# Nanobody replacements against a CobW/HypB/UreG domain protein

The target is a bacterial CobW/HypB/UreG nucleotide-binding domain-containing protein.

Target sequence: MPVLCKTDIASEADFKVYLTEIRSEADLIVFETTNIWDATSPHVWCYTNNRSEADKLVSFTDGQWNADIVIFLTDIQSDGGWINSAKSDLI

Starting nanobody, numbered sequentially along the chain: DVQLVESGGGLVQAGGSLRLSCAASGFAVSDDNMYWGRQAPGKGREWVSGIEIEDGRLAYASSVKGRFTISRDNAKNTLYLQMNNLKPEDTALYYCARAEALPGTGFINIYWGQGTQVTVSS

In silico complex, binder last:
Amino acid sequence: MPVLCKTDIASEADFKVYLTEIRSEADLIVFETTNIWDATSPHVWCYTNNRSEADKLVSFTDGQWNADIVIFLTDIQSDGGWINSAKSDLI
Amino acid sequence: DVQLVESGGGLVQAGGSLRLSCAASGFAVSDDNMYWGRQAPGKGREWVSGIEIEDGRLAYASSVKGRFTISRDNAKNTLYLQMNNLKPEDTALYYCARAEALPGTGFINIYWGQGTQVTVSS
Repeated sequence: MPVLCKTDIASEADFKVYLTEIRSEADLIVFETTNIWDATSPHVWCYTNNRSEADKLVSFTDGQWNADIVIFLTDIQSDGGWINSAKSDLI
Repeated sequence: DVQLVESGGGLVQAGGSLRLSCAASGFAVSDDNMYWGRQAPGKGREWVSGIEIEDGRLAYASSVKGRFTISRDNAKNTLYLQMNNLKPEDTALYYCARAEALPGTGFINIYWGQGTQVTVSS
């Protein structure tokens, strides 16, 4: 995973994400970076404004019920990874 | 205006070497993460090598490790790719790229040059 482009239009998104403040709710612990090379792991995300350069489009939802995946952000790259690996095909 | 102008491509026999240059203007190569990518005919674009601004960390695709070396000259505002022991599968249009971090957003903008052709004959 990859360089992502955010969209406000859920029907365009390759997957939908809810950002939780509660680690135990998360399917995936995500580290955000501006380094394209590091964004090769599913838990390391890099955002671009350019749809044509993104690997996937993502939409952030306002609730867990609308999301394909629930994420929790970390500022420590080694803490990242799947909690619910059953969802790993989504990204 | 941001510009990236690649040069140094050409036709070379397998086992040969080329050095690609990317002359940058409108920004300093020391200010952003910089990359080389390539695209072979009929194939998708792939990242070849990168250099990071903070610690100068170098990255290479597994297919080029030990053969290619990325570097930059901040005084000349130029990014380089030294390519040794070239193989026919290295044949591609080579692009340099600038990844501009957008302050306070966590987003990047990616700028590409027009590319320089490298053709490796067997």

All the structures and binding effects below come from computer prediction of the interface, and none has been measured.

## Design 1: I110→R

Binder I110, in CDR3, rests against target I36 and E53. I110→R is expected to weaken binding, so the parent sequence (the best so far) keeps isoleucine.

The variant has no reliable bound position. Arginine could in principle pair with E53, but placing a charge beside the nonpolar I36 may cost more than that pairing returns.

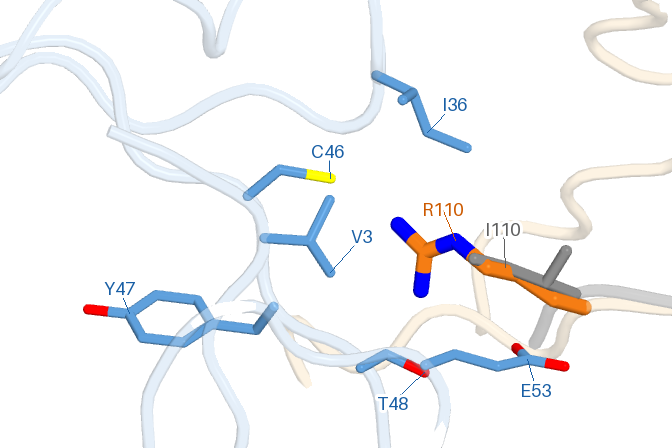
I110→R laid onto the parent's pose, with the old side chain gray, the new one orange, and target V3, I36, C46, Y47, T48 and E53 blue. Here and below, any dashes link polar atoms that lie close in one sampled model; the text goes by what most predictions agree on, which may be fewer bonds.

## Design 2: R57→Q and A59→L

In the binder's CDR2, R57 forms a salt bridge with target D38, and A59 touches target W37. Under these two replacements, predicted affinity holds steady, and neither is kept.

Q57 finds no consistent partner, while L59 still meets W37. Binder Y35 loses its hydrogen bond to target N35, and binder E52 no longer sits close to the like-charged D38. Losses and gains may cancel.

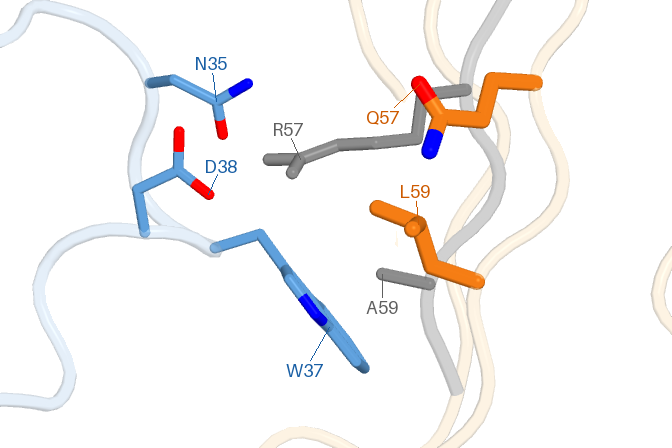
R57→Q and A59→L with target N35, W37 and D38.

## Design 3: A101→T

Binder A101, in CDR3, lies against target loop residue T34. The A101→T variant's modelled interaction keeps the strength of the parent sequence, and alanine stays.

Threonine touches the same residue without a new hydrogen bond, which suggests there is room for a branched side chain but little use for its hydroxyl.

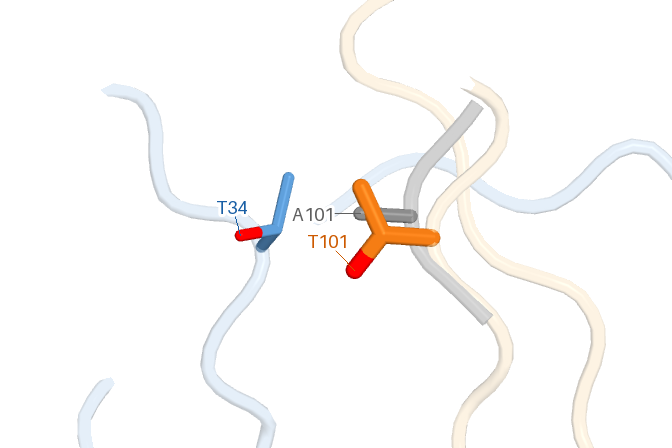
A101→T beside target T34.

## Design 4: I108→Y

Binder I108, in CDR3, nestles among target T34, I36, C46 and T48, while its backbone hydrogen-bonds to target Y47 and T48. As a result of I108→Y, computed affinity is lost, and the replacement is dropped.

No trustworthy complex emerges. A plausible reading is that the long, flat tyrosine fits poorly in a space suited to compact isoleucine.

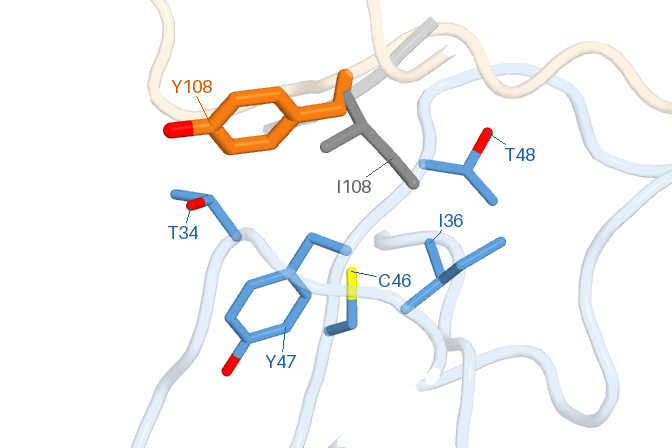
I108→Y among target T34, I36, C46, Y47 and T48.

## Design 5: E52→H

Binder E52, in CDR2, touches and hydrogen-bonds to target N35, with its negative charge near target D38. Per the model, E52→H probably impairs recognition of the target, so glutamate remains.

The variant's placement is too uncertain to read contacts from. Histidine should relieve the charge repulsion, but its rigid ring may sit badly beside N35.

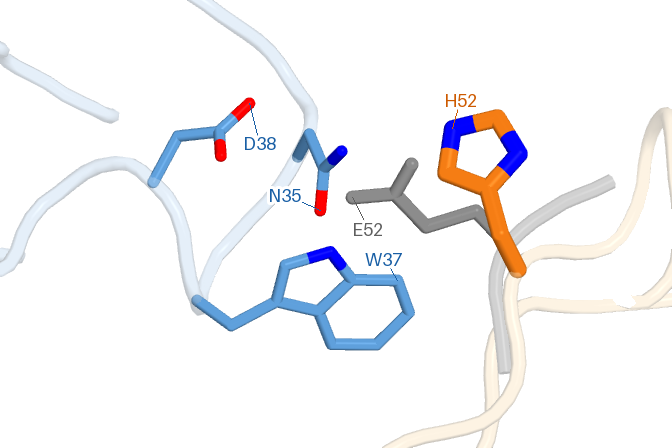
E52→H near target N35, W37 and D38.

## Design 6: A99→I and F107→W

In the binder's CDR3, A99 only grazes target I36, while F107 spreads across target K6, Y47, T48 and N49. With both replacements in place, the binder is predicted to underperform the parent sequence, and neither carries forward.

The model cannot settle on a bound arrangement. Both side chains grow, so crowding is possible, but this design alone cannot assign blame.

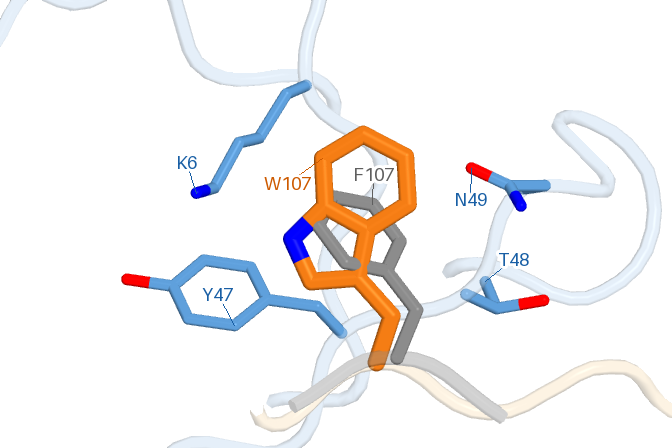
F107→W with target K6, Y47, T48 and N49.

## Design 7: A99→I

Here binder A99, at the edge of target I36, changes alone. A99→I is expected to weaken binding and is set aside.

Again there is no dependable structure. Position 99 may have little spare room, or alanine may support the shape of CDR3. Since this replacement could account for the previous result, the effect of F107→W remains unknown.

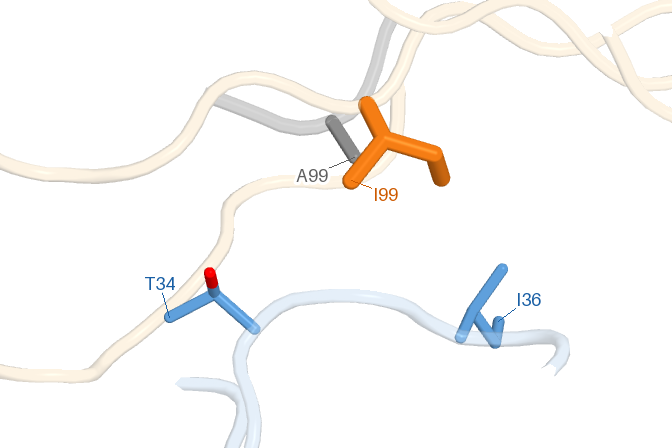
A99→I near target T34 and I36.

## Design 8: G106→K

Binder G106, in CDR3, makes only glancing contact with target T33, T34 and Y47. Under G106→K, predicted affinity goes up, and this becomes the parent sequence.

Lysine lies against target strand residues E32 and Y47. Its long carbon chain probably covers surface that glycine cannot reach. The positive charge may also suit E32, although no salt bridge appears.

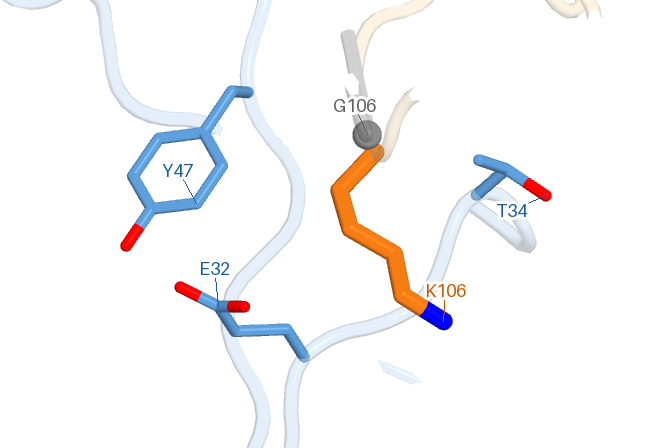
G106→K with target E32, T34 and Y47.

## Design 9: A99→F and I108→G

Binder A99 now contacts target I36, and the binder's I108 side chain meets target T34, I36 and C46. The double variant's modelled interaction loses a great deal of strength against the parent sequence, so both replacements are discarded.

No convincing bound structure results. Glycine removes the packing at 108 and may loosen a backbone that pairs with the target strand, while phenylalanine may overcrowd 99. Their shares of the loss cannot be separated.

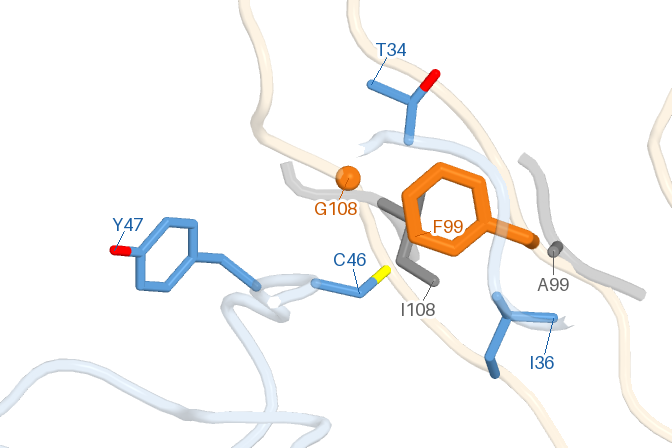
A99→F and I108→G with target T34, I36, C46 and Y47.

## Design 10: K106→H

Binder K106 lies along target E32 and Y47. As a result of K106→H, computed affinity is neither gained nor lost, and lysine is retained.

Histidine touches target E32, T33 and Y47, hydrogen-bonds to E32, and pairs backbone to backbone with Y47. Binder A101 also regains contact with target T34. The extra contacts bring no predicted advantage, so what matters at 106 may simply be a side chain that reaches the target.

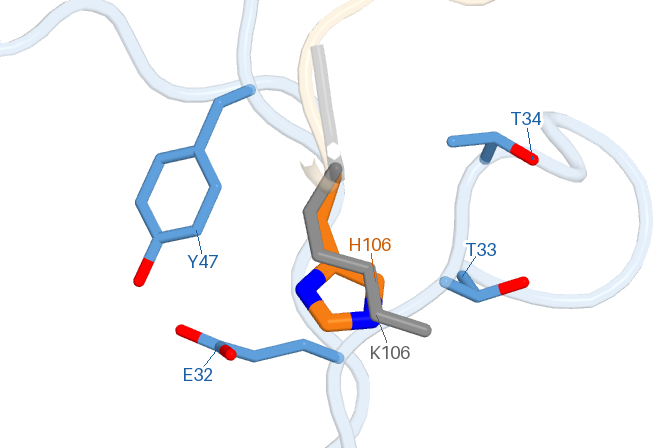
K106→H with target E32, T33, T34 and Y47.

## Design 11: E52→L

In the current parent sequence, binder E52 hydrogen-bonds to target N35. Per the model, E52→L probably enhances recognition, and leucine carries forward.

Leucine rests against N35 without that bond. Elsewhere, binder framework residue W112 gains packing and a hydrogen bond with target E53. The benefit may come from removing a charge that is costly to bury near the acidic target D38, without introducing a ring like histidine's.

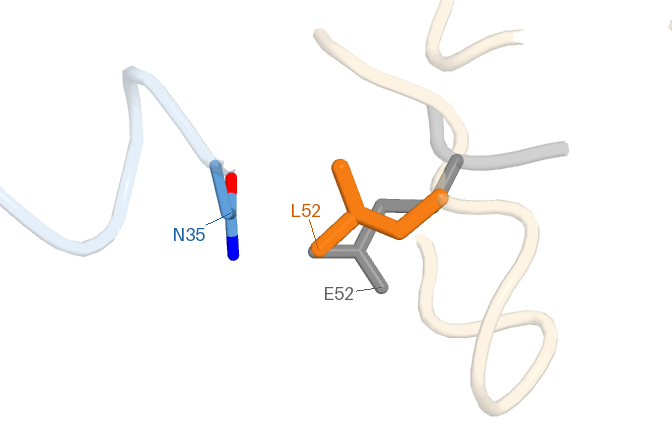
E52→L beside target N35.

## Design 12: F107→I

Binder F107 now contacts target K6, Y47 and N49. With F107→I in place, the modelled binder appears to outbind the parent sequence and takes its place.

Isoleucine sits on target strand residues Y47 and T48. Side chains that branch close to the backbone favor extended conformations, so it may help neighboring binder I108 pair with that strand. The contacts alone do not explain the gain.

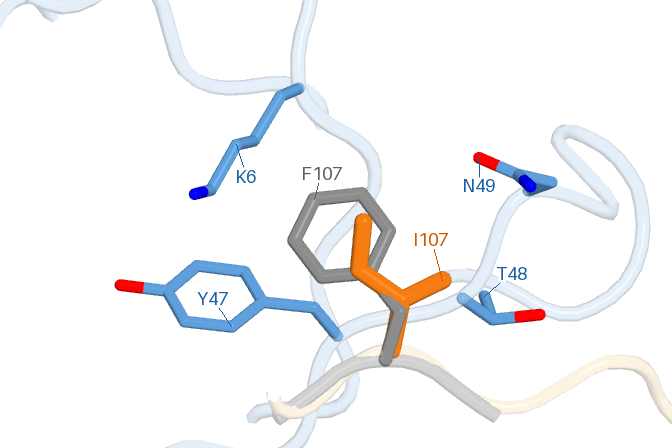
F107→I with target K6, Y47, T48 and N49.

## Design 13: A59→V and A101→V

Binder A59 touches target W37, and binder A101 touches target T34. Together, A59→V and A101→V are expected to improve binding, and both join the parent sequence.

Each valine keeps the same partner, while binder K106 shifts from target E32 to T34. Slightly larger nonpolar groups may fill small gaps, but neither valine can be credited separately. Since the earlier designs with L59 or T101 show no predicted gain, added size is not sufficient in every setting.

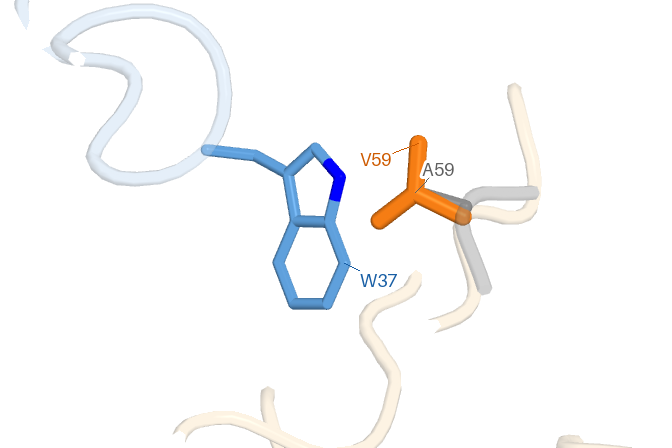
A59→V beside target W37.

## Design 14: L52→N

Binder L52 leans on target N35. Under L52→N, predicted affinity holds steady, and leucine stays.

Asparagine hardly reaches N35, so leucine's packing seems dispensable. This supports the idea that position 52 benefits mainly from a neutral side chain of modest size.

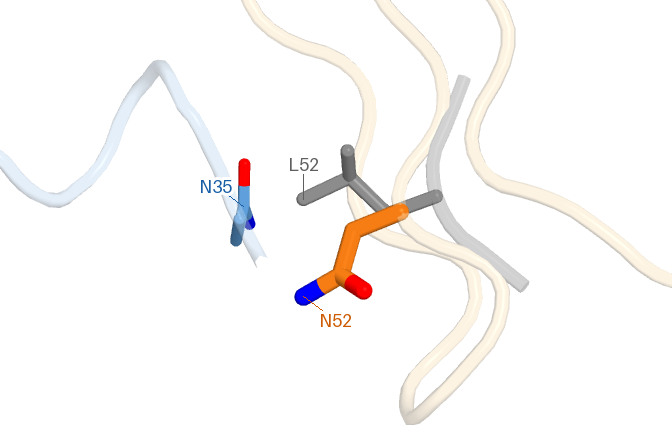
L52→N beside target N35.

## Design 15: I108→Y in the updated parent sequence

Binder I108 sits among target T34, I36, C46 and T48, with backbone hydrogen bonds to target Y47, T48 and N49. The I108→Y variant's computed interaction is far weaker than that of the parent sequence, which stays unchanged.

Tyrosine keeps the backbone bonds and reaches target V3 and Y47, but leaves T34. Binder I107 gains contact with N49, binder I110 comes away from I36, and binder Y35 loses its hydrogen bond to target N35. The ring probably fits only by disturbing the surrounding interface.

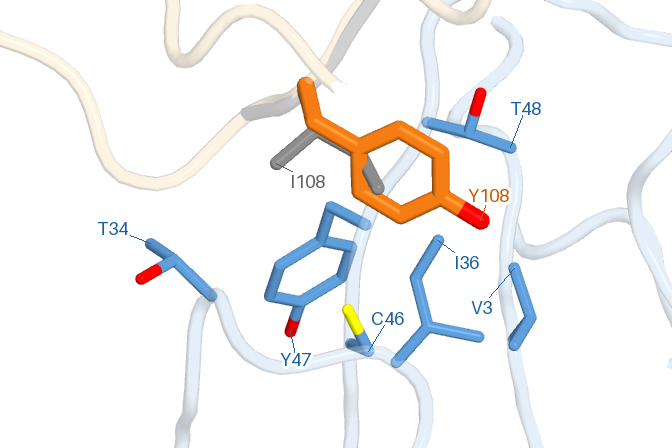
I108→Y among target V3, T34, I36, C46, Y47 and T48.

## Design 16: N33→T

Binder N33, in CDR1, just brushes target T34 and N35. As a result of N33→T, predicted affinity is neither gained nor lost, and the replacement is not kept.

The threonine remains at the fringe of N35. Binder E54 gains a hydrogen bond to T34 while binder Y35 loses its bond to N35, possibly an even trade.

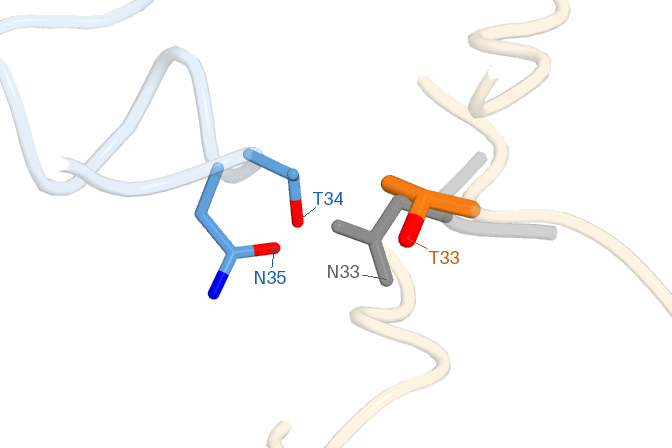
N33→T near target T34 and N35.

## Design 17: Y35→W and I108→L

Binder Y35, in CDR1, lies against target I36 and W37 and hydrogen-bonds to target N35 and the I36 backbone. Binder I108 occupies the patch formed by target T34, I36, C46 and T48. Per the model, this pair of replacements probably impairs recognition severely, and neither is adopted.

Tryptophan keeps the packing but loses tyrosine's hydrogen bonds, while leucine keeps the backbone bonds but loses packing against T48. Binder I107 picks up target N49, but binder L52 leaves N35 and the salt bridge from binder R57 to target D38 breaks. The altered shapes may shift the whole fit, and either replacement could be responsible.

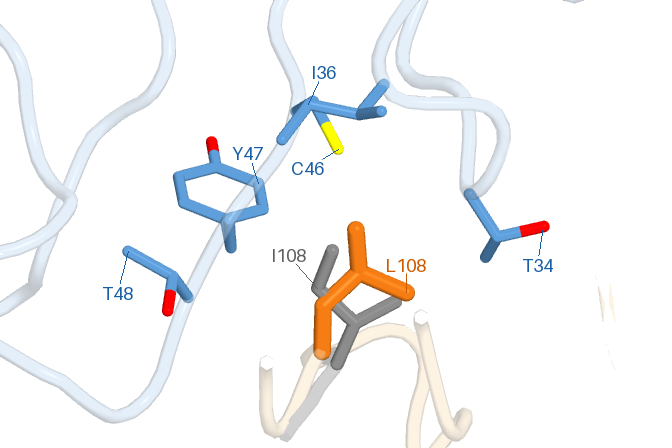
I108→L among target T34, I36, C46, Y47 and T48.

## The best design and what this target wants

The top-ranked variant is design 13, which carries E52→L, A59→V, A101→V, G106→K and F107→I. It is predicted to bind far better than the starting nanobody, with moderate confidence in the modelled interface.

Final sequence: DVQLVESGGGLVQAGGSLRLSCAASGFAVSDDNMYWGRQAPGKGREWVSGILIEDGRLVYASSVKGRFTISRDNAKNTLYLQMNNLKPEDTALYYCARAEVLPGTKIINIYWGQGTQVTVSS

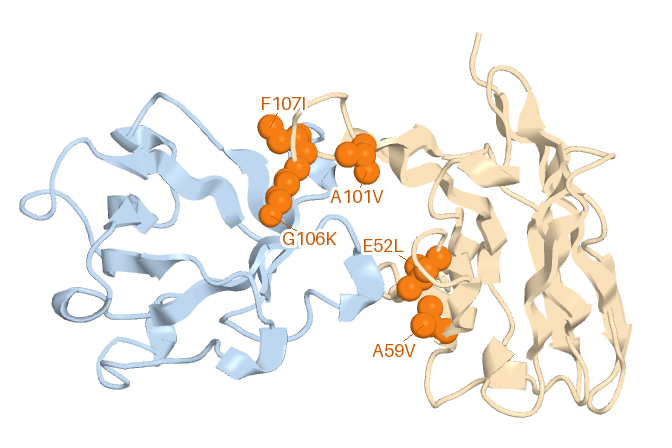
The final complex, with the target pale blue, the binder pale orange, and side chains that differ from the start as orange spheres.

The predictions favor a CDR3 whose backbone pairs with target Y47 through N49, with binder I108 fitted among target T34, I36, C46 and T48. Compact branched residues suit the binder positions around it: V101 on target T34, I107 on target Y47 and T48, and I110 on target I36 and E53. At binder position 106, lysine is preferred to glycine, and histidine does about as well as lysine.

Target helix residues I36 and W37 are covered by binder Y35 and W47, with binder V59 also on W37. Polar contacts complete the site: binder Y35 hydrogen-bonds to target N35, binder R57 pairs with target D38, and binder R45 and W112 engage target E53. Binder position 52 does best with neutral leucine or asparagine.

In the binder, the predictions argue against glutamate or histidine at 52, added bulk at 99, tyrosine at 108 and arginine at 110. Every design that changes I108, alone or alongside another replacement, is predicted to bind less well, making it the residue most worth preserving.